Target, a DUF3090 family protein from Chloroflexota: MCPDRRGKRGCEVSPEFLGLSRVDFVTVGTVGPPGRRTFYLQAGQGDLLVSLIIEKEHAAALSLGVQQLLEQLGGVPEETPIPTELELRQPLRPLFRVGSLGLGYDPQEDALVLIARAPVEEGREAPEVHLWCSRAQMYALAEHAAEVVAAGRPRCPLCDEPLEPDERHVCVRGNGRRWLFRLDE

Starting minibinder: LPNFNFIDINAELSRIPSFVELLEEEETEEMVRAVYRLKDGRIATVTMYKDKNGPPILGWIEIRDPPQ

Backbone model:
């Protein structure tokens, strides 16, 4: 965990708590067939690899929240390298399933902070993970999470464009015929 | 932090396809909380803090399984 550091923010270790004070990477990904994909939030620091099961809605909300927060912070500084290796790392062994996902900002470190907490069960403390991530890492995460969430959307059978729910799609490849496609309700 | 607009985040959340119904919204001087029903019956609770000189946490999303 963080055995050589004491009193630092996010470097407290217990069975119910793990803090990564500056991740080397953070990502979201899925495993499984369409319609039955399991979503994961994953981060690493040094020899530590943290994998957590999340819901699609956690990933979608995280993407939106990170985009809003970065916009208010002024974005990623110019000429900052943006991470591109966003695949899930092996071994994929989740610590817990996330019930609550939080987003914060640490101005002293200039880091976005992800807080993941298991569902609360009566009489027990919920396991919790804290992740300090750079602006560039979170920028890449937000864009990737949106892409991963969108990957399960149905596509028009004629032009192969992904469709939004409740969107009426008029396909130009229908050769003058209107093809209206909506997600089933 | 500069002027964080929690209302804009709630508007964006309502556009997520699985967020089908806003059940409840509460606003105090410290936070805004919204409770959504998801398409499959799960409940999402979103909390956004109104932060002038803030703590490190700006907001939460909790997802609970559907009631019995």
């Amino acid at each position: 965990m963080c055995p050589d550091r004491r009193g630092k923010r996010g470097c407290e270790v217990s069975p119910e708590f793990l803090g990564l004070s500056r991740v080397d990477f953070v990502t979201v990904g899925t495993v499984g067939p369409p319609g039955r994909r399991t979503f994961y939030l994953q981060a690493g620091q040094g020899d530590l690899l943290v994998s957590l099961i999340i819901e699609k809605e956690h990933a979608a909300a995280l993407s939106l929240g990170v985009q809003q927060l970065l916009e208010q912070l002024g974005g990623v500084p110019e000429e900052t390298p943006i991470p591109t290796e966003l695949e899930l790392r092996q071994p994929l062994r989740p610590l817990f399933r996330v019930g609550s996902l939080g987003l914060g900002y640490d101005p002293q470190e200039d880091a976005l902070v992800l807080i993941a907490r298991a569902p609360v069960e009566e009489g027990r403390e919920a396991p919790e993970v804290h992740l300090w991530c750079s602006r560039a890492q979170m920028y890449a995460l937000a864009e990737h999470a949106a892409e991963v969430v969108a990957a399960g959307r149905p596509r028009c059978p004629l032009c192969d464009e992904p469709l939004e729910p409740d969107e009426r799609h008029v396909c130009v490849r229908g050769n003058g015929r209107r093809w209206l496609f909506r997600l089933d309700e | 932090l500069p002027n964080f607009n929690f209302i804009d985040i709630n508007a964006e959340l309502s556009r997520i396809p699985s967020f089908v119904e806003l059940l409840e919204e509460e606003e105090t001087e410290e936070m805004v909380r919204a409770v959504y029903r998801l398409k499959d019956g799960r409940i999402a609770t979103v909390t956004m803090y109104k932060d002038k000189n803030g703590p490190p946490i700006l907001g939460w999303i909790e997802i609970r399984d559907p009631p019995q």

All structures here are computed, and every binding outcome is a prediction drawn from them rather than a measurement.

## Step 1: Asn5 and Arg42

The binder takes p.Asn5His and p.Arg42Ala. Its loop residue Asn5 only grazes target Gln72, while Arg42, on strand 3, forms salt bridges with target Glu55 and Glu57.

The model suggests that these edits leave affinity far lower, and both are dropped. The variant cannot be placed reliably. Removing the positive charge beside an acidic patch is the likelier cause, though neither edit is tested alone.

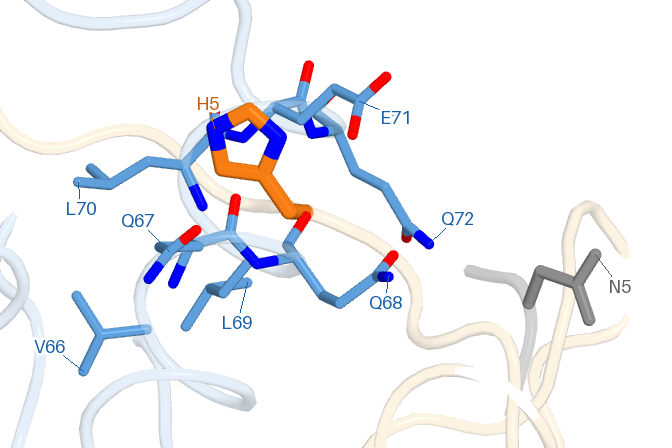
Binder p.Asn5His near target Gln68 and Gln72, overlaid on the working design's pose, with the old side chain gray, the new one orange and target residues blue. Dashes in these pictures mark polar contacts in a single prediction; only those that persist from model to model count as bonds in the text.

## Step 2: Pro56 and Ile57

The edits are p.Pro56Phe and p.Ile57Gln, in the loop before binder strand 4. Pro56 shares a backbone hydrogen bond with target Tyr105, and Ile57 touches target Ile115.

What follows for predicted binding is essentially no net effect, so neither is kept. Phe56 retains the backbone bond, adds another to target Gly104 and touches target Asp106. Gln57 still meets target Ile115. This loop may be tolerant because its hydrogen bonds come from the main chain.

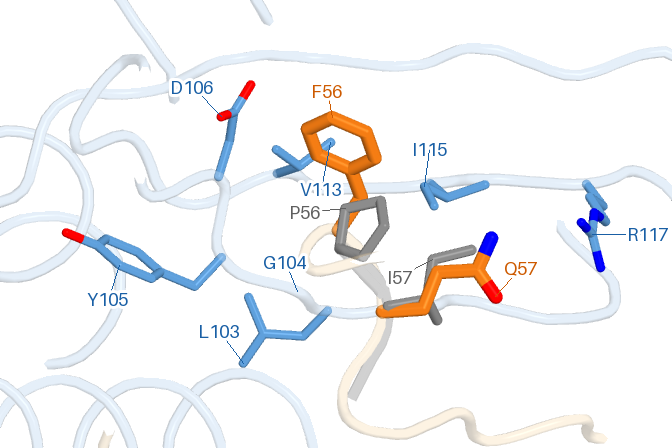
Binder p.Pro56Phe and p.Ile57Gln beside target Gly104, Tyr105, Asp106 and Ile115.

## Step 3: Glu12 and Pro17

This step pairs p.Glu12His with p.Pro17Leu. Binder Glu12, in helix 1, rests against target Leu64, and loop residue Pro17 has no consistent partner.

The variant behaves in the model much like the working design, which stays. His12 keeps target Leu64 and hydrogen-bonds to target Gln68, while Leu17 reaches target Glu57 and Ala60. However, binder Ser18 and Phe19 let go of target Glu57, so gains and losses may cancel.

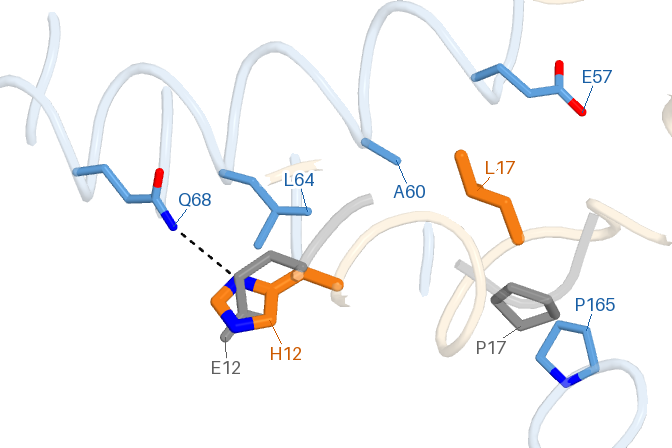
Binder p.Glu12His and p.Pro17Leu with target Glu57, Ala60, Leu64 and Gln68.

## Step 4: Phe4 and Ile63

Next come p.Phe4Thr and p.Ile63Gln. Binder loop residue Phe4 lies against target Leu69, with a backbone hydrogen bond to target Gln72. Ile63, on strand 4, touches target Glu55, Glu57 and His58 and pairs its backbone with target Gly99.

Were the binder to adopt these edits, the expected result would be a large loss of binding, so they are discarded. No dependable pose emerges. Both replace hydrophobic contacts with polar groups, and either could be responsible.

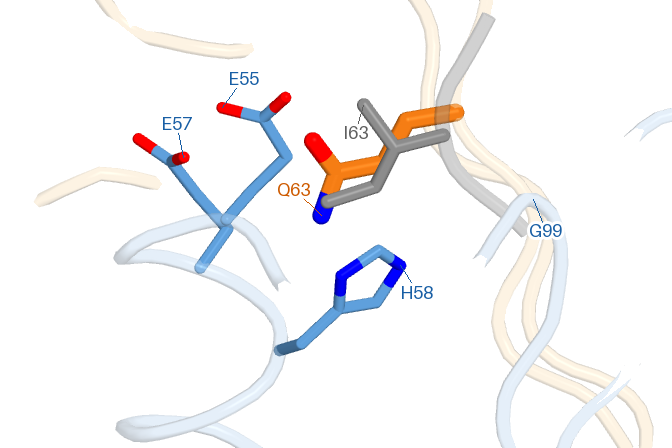
Binder p.Ile63Gln among target Glu55, Glu57, His58 and Gly99.

## Step 5: Ile16 and Glu62

The edits are p.Ile16Trp and p.Glu62Tyr. Binder loop residue Ile16 touches target Ala60 and Leu64, and Glu62, on strand 4, touches target Ser100.

The computed verdict is detrimental, and neither is kept. The binder adopts a different pose, with Trp16 against target Phe17 and Glu128, and Tyr62 against target Pro15 and Leu18. The large rings may fit the original site poorly or favor a competing surface.

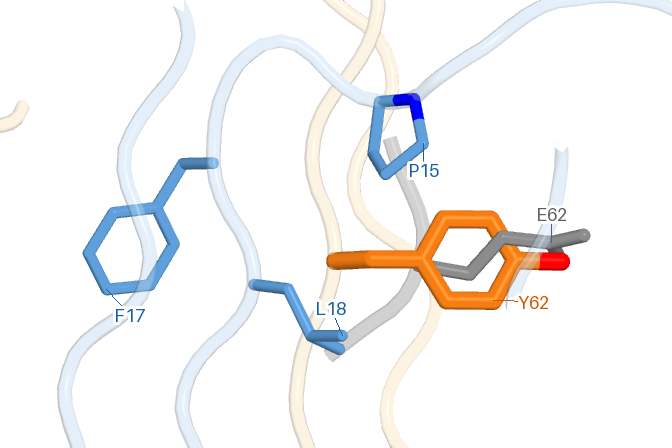
Binder p.Glu62Tyr beside target Pro15, Phe17 and Leu18, with the earlier binder superimposed on the variant.

## Step 6: Ser18 and Leu58

Here the binder takes p.Ser18Val and p.Leu58Phe. Its loop residue Ser18 hydrogen-bonds to target Glu57. Leu58, on strand 4, touches target Leu69 and Gly104 and pairs its backbone with target Leu103.

The model suggests much lower affinity, and the pair is dropped. Val18 still touches target Glu57 but has no hydroxyl to bond with it. Phe58 keeps the backbone pairing and meets target Gln68, Leu69, Gln72 and Leu103, while binder Ile16 loses target Leu64. These changes do not clearly explain so large a decline.

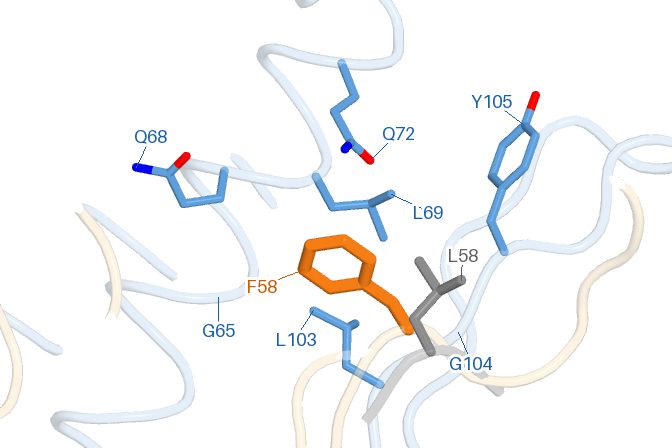
Binder p.Leu58Phe among target Gln68, Leu69, Gln72 and Leu103.

## Step 7: Ile61 and Ile63

Both p.Ile61Leu and p.Ile63Thr fall on binder strand 4. Ile61 touches target Ala61 and Leu101, pairing backbones with the latter. Ile63 sits against target Glu55, Glu57 and His58.

What follows is severe predicted impairment, and neither is retained. The modeled placement is unreliable. As in step 4, binder position 63 turns polar, which hints that it needs a hydrophobic side chain.

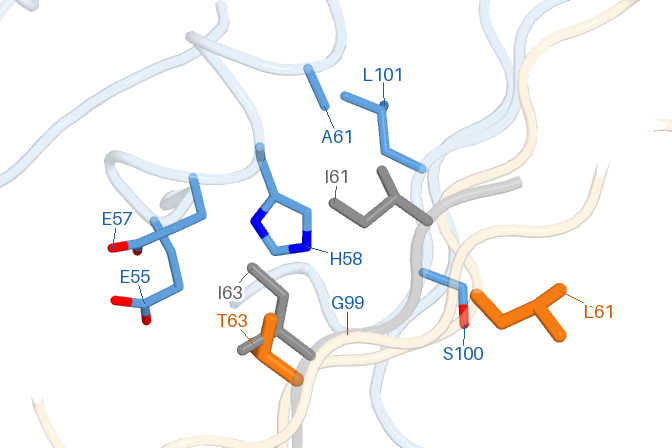
Binder p.Ile61Leu and p.Ile63Thr near target His58, Ala61, Gly99 and Leu101, overlaid on the working design's pose.

## Step 8: Glu12 and Leu58

The edits are p.Glu12Arg and p.Leu58Trp. Binder Glu12 touches target Leu64, and binder Leu58 touches target Leu69 and Gly104.

The variant is predicted to bind about as well as the working design and is not adopted. Arg12 trades its contact for a salt bridge with target Glu71. Trp58 keeps target Gly104 but loses Leu69 and the backbone bond to Leu103. The salt bridge may offset this, and bulk alone seems not to be prohibitive at binder position 58.

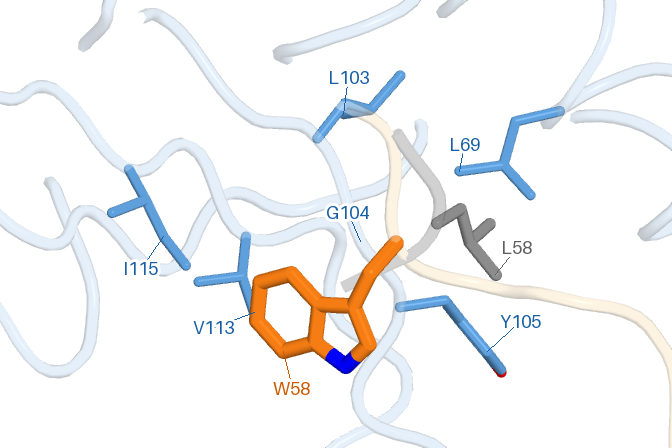
Binder p.Leu58Trp beside target Leu69, Leu103 and Gly104.

## Step 9: Leu58 and Ile61

This step combines p.Leu58Lys and p.Ile61Arg. Both original binder residues pair with the target's strand, with Leu58 also touching target Leu69 and Ile61 touching target Ala61.

Were the binder to take these on, predicted binding would fall sharply, so they are left out. The model finds no trustworthy arrangement. Burying charges against this nonpolar surface probably costs too much.

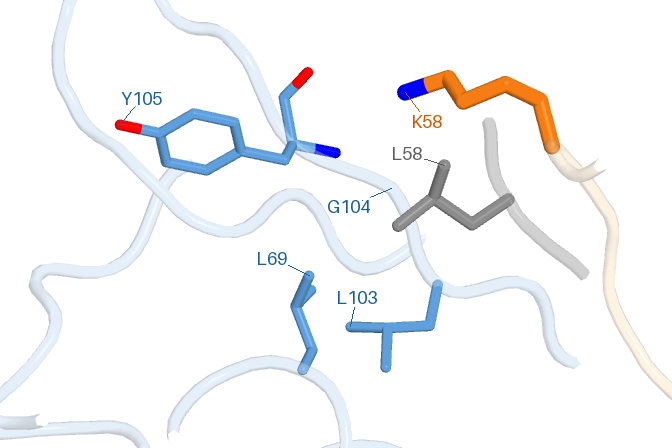
Binder p.Leu58Lys near target Leu69, Leu103 and Gly104, overlaid on the working design's pose.

## Step 10: Leu58 and Glu62

The edits are p.Leu58Val and p.Glu62Leu. On binder strand 4, Leu58 meets target Leu69 and Gly104, and Glu62 meets target Ser100.

The computed verdict is strongly detrimental, and both are dropped. No reliable complex forms in the model. Valine shortens the reach toward the target's helix, while leucine removes a charge beside a polar residue, and their effects cannot be separated.

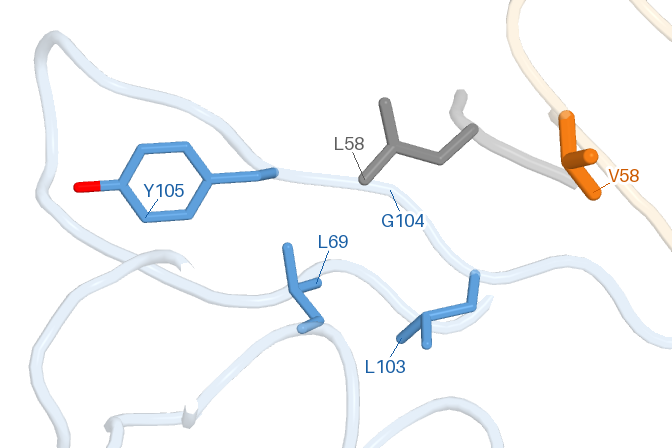
Binder p.Leu58Val near target Leu69 and Gly104, overlaid on the working design's pose.

## Step 11: Pro17 and Glu62

Now p.Pro17Leu accompanies p.Glu62Leu. Binder Pro17 has no regular target contact, while binder Glu62 touches target Ser100.

The model suggests far lower affinity, and the working design stands. The pose is again uncertain. Since Leu17 is tolerated in step 3 and each replacement of Glu62 accompanies a decline, suspicion falls on p.Glu62Leu. The modest contact with target Ser100 does not explain why.

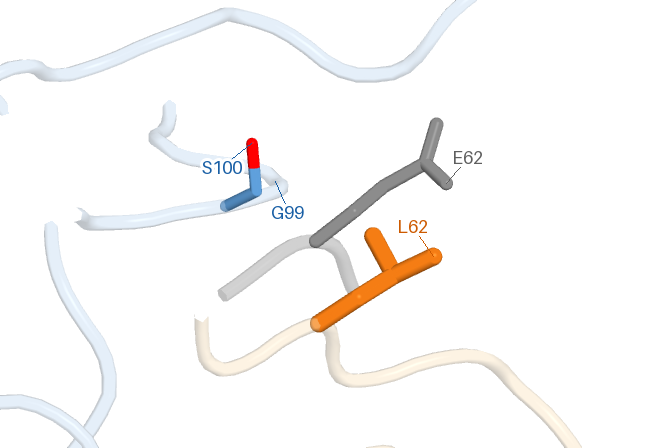
Binder p.Glu62Leu beside target Gly99 and Ser100.

## Step 12: Leu58 and Ile61

The binder takes p.Leu58Tyr and p.Ile61Glu. Its Leu58 lies against target Leu69 and Gly104, and its Ile61 against target Ala61 and Leu101.

What follows is a large predicted impairment, and neither edit stays. The binder cannot be positioned with confidence. Together with step 9, this suggests that binder position 61 resists either charge, although Tyr58 may contribute.

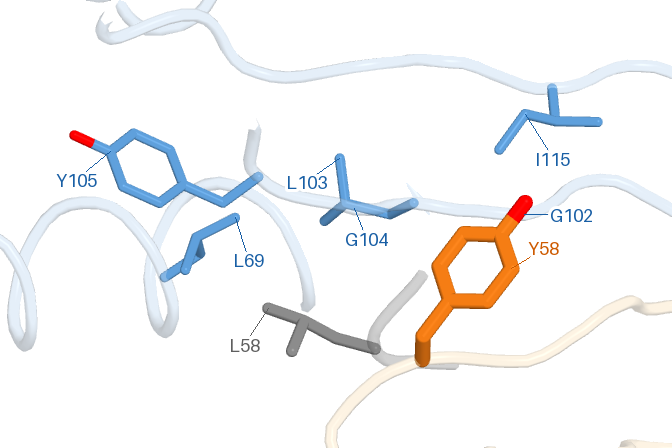
Binder p.Leu58Tyr near target Leu69, Leu103 and Gly104, overlaid on the working design's pose.

## Step 13: Leu13 and Ile61

The edits are p.Leu13Ala and p.Ile61Leu. Binder Leu13, in helix 1, and binder Ile61 both touch target Ala61.

The variant behaves in the model as roughly equivalent to the working design and is not kept. Ala13 loses contact, but binder Ile16 now reaches target Ala61. Leu61 keeps the backbone bond to target Leu101 and shifts to target Glu57 and His58. Leucine thus appears acceptable here, pointing to p.Ile63Thr as the likelier problem in step 7.

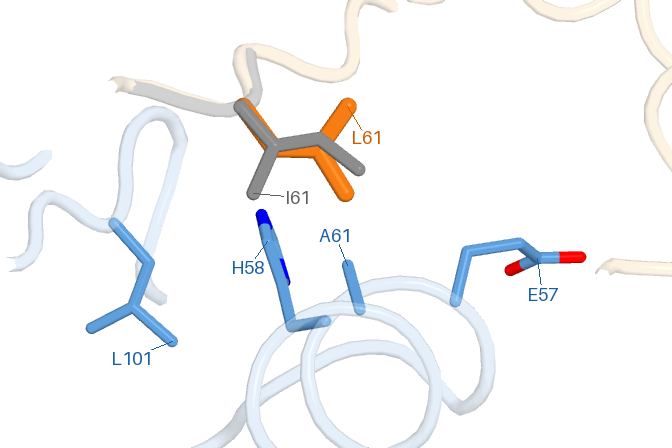
Binder p.Ile61Leu among target Glu57, His58, Ala61 and Leu101.

## Step 14: Ile16 and Leu58

This step pairs p.Ile16Tyr with p.Leu58Met. Binder Ile16 touches target Ala60 and Leu64, and binder Leu58 touches target Leu69 and Gly104.

Adopting these edits yields a predicted improvement in binding, and both enter the working design. Tyr16 keeps target Ala60 and extends to target Val149, while binder Leu13 picks up target Leu64. Met58 retains only target Gly104. Tyrosine may span the helical surface well without tryptophan's bulk, and flexible methionine may adapt readily, but neither can be credited alone.

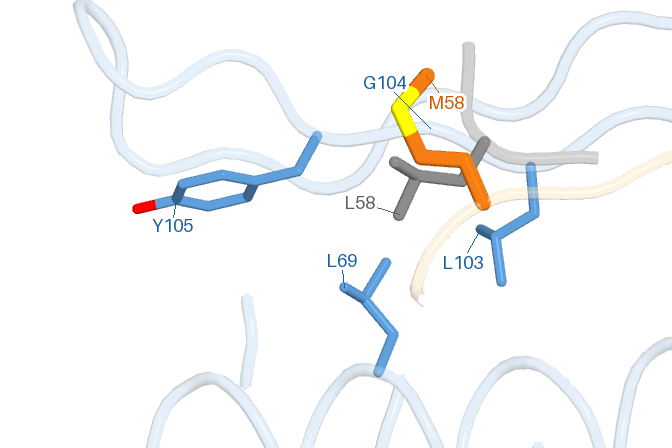
Binder p.Leu58Met beside target Leu69, Leu103 and Gly104.

## Step 15: Ile9 and Thr47

The edits are p.Ile9Phe and p.Thr47Ile. Binder Ile9, in helix 1, now touches target Leu64 and Gln68. Thr47, on strand 3, has no persistent target contact.

The computed verdict is beneficial, and both are carried forward. Phe9 lies against target Ala61 and Leu64, and binder Phe4 gains target Gln68. The ring plausibly covers this nonpolar helix face better. Ile47 stays out of contact but could help by stabilizing the binder's strand.

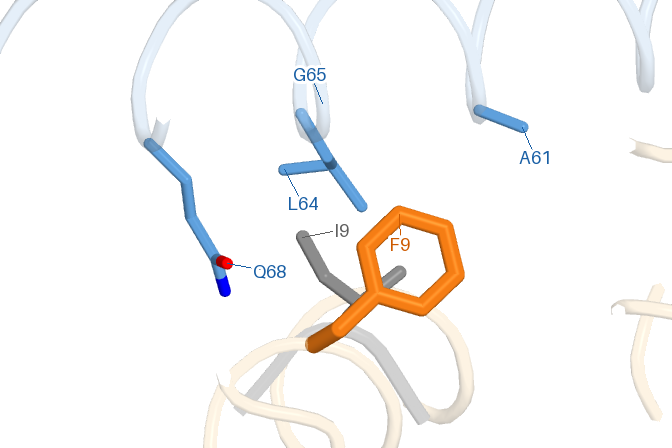
Binder p.Ile9Phe against target Ala61, Leu64, Gly65 and Gln68.

## The resulting design

The best design carries p.Ile9Phe, p.Ile16Tyr, p.Thr47Ile and p.Leu58Met. It is predicted to bind far better than the starting binder, with a confidently modeled interface.

Final minibinder: LPNFNFIDFNAELSRYPSFVELLEEEETEEMVRAVYRLKDGRIATVIMYKDKNGPPIMGWIEIRDPPQ

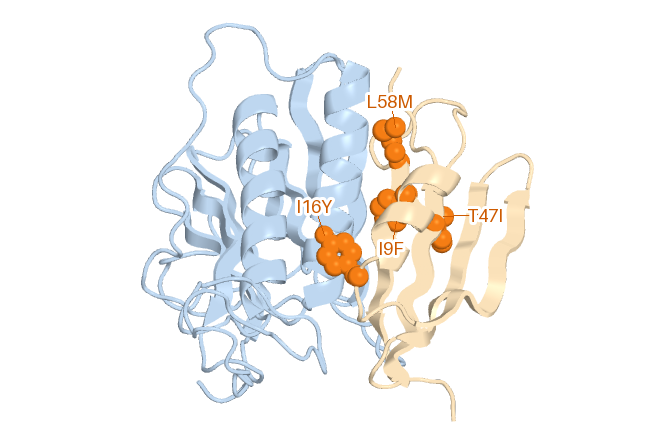
The whole final complex, with the target pale blue, the binder pale orange and the side chains that differ from the start as orange spheres.

## What the target wants

The predictions favor a binder strand that pairs its backbone with target Gly99, Leu101, Leu103 and Tyr105. Along it, they favor aliphatic side chains at binder positions 61 and 63, and methionine or leucine at 58. Binder Trp60, never edited, covers target Ser100 through Gly102, Ile115 and Arg117.

On the target's helical surface, the favored arrangement is aromatic: binder Phe4 against target Leu69, Phe9 against target Ala61 and Leu64, and Tyr16 reaching target Ala60 and Val149. The target's acidic Glu55 and Glu57 appear well served by binder Arg42, with Ser18 hydrogen-bonding to Glu57. Binder positions 12, 17, 56 and 57 look more forgiving.

The predictions argue against charges at binder positions 58 and 61, polar residues at 4 and 63, and losing Arg42 or Glu62. Because the edits come in pairs, each of these preferences remains an inference.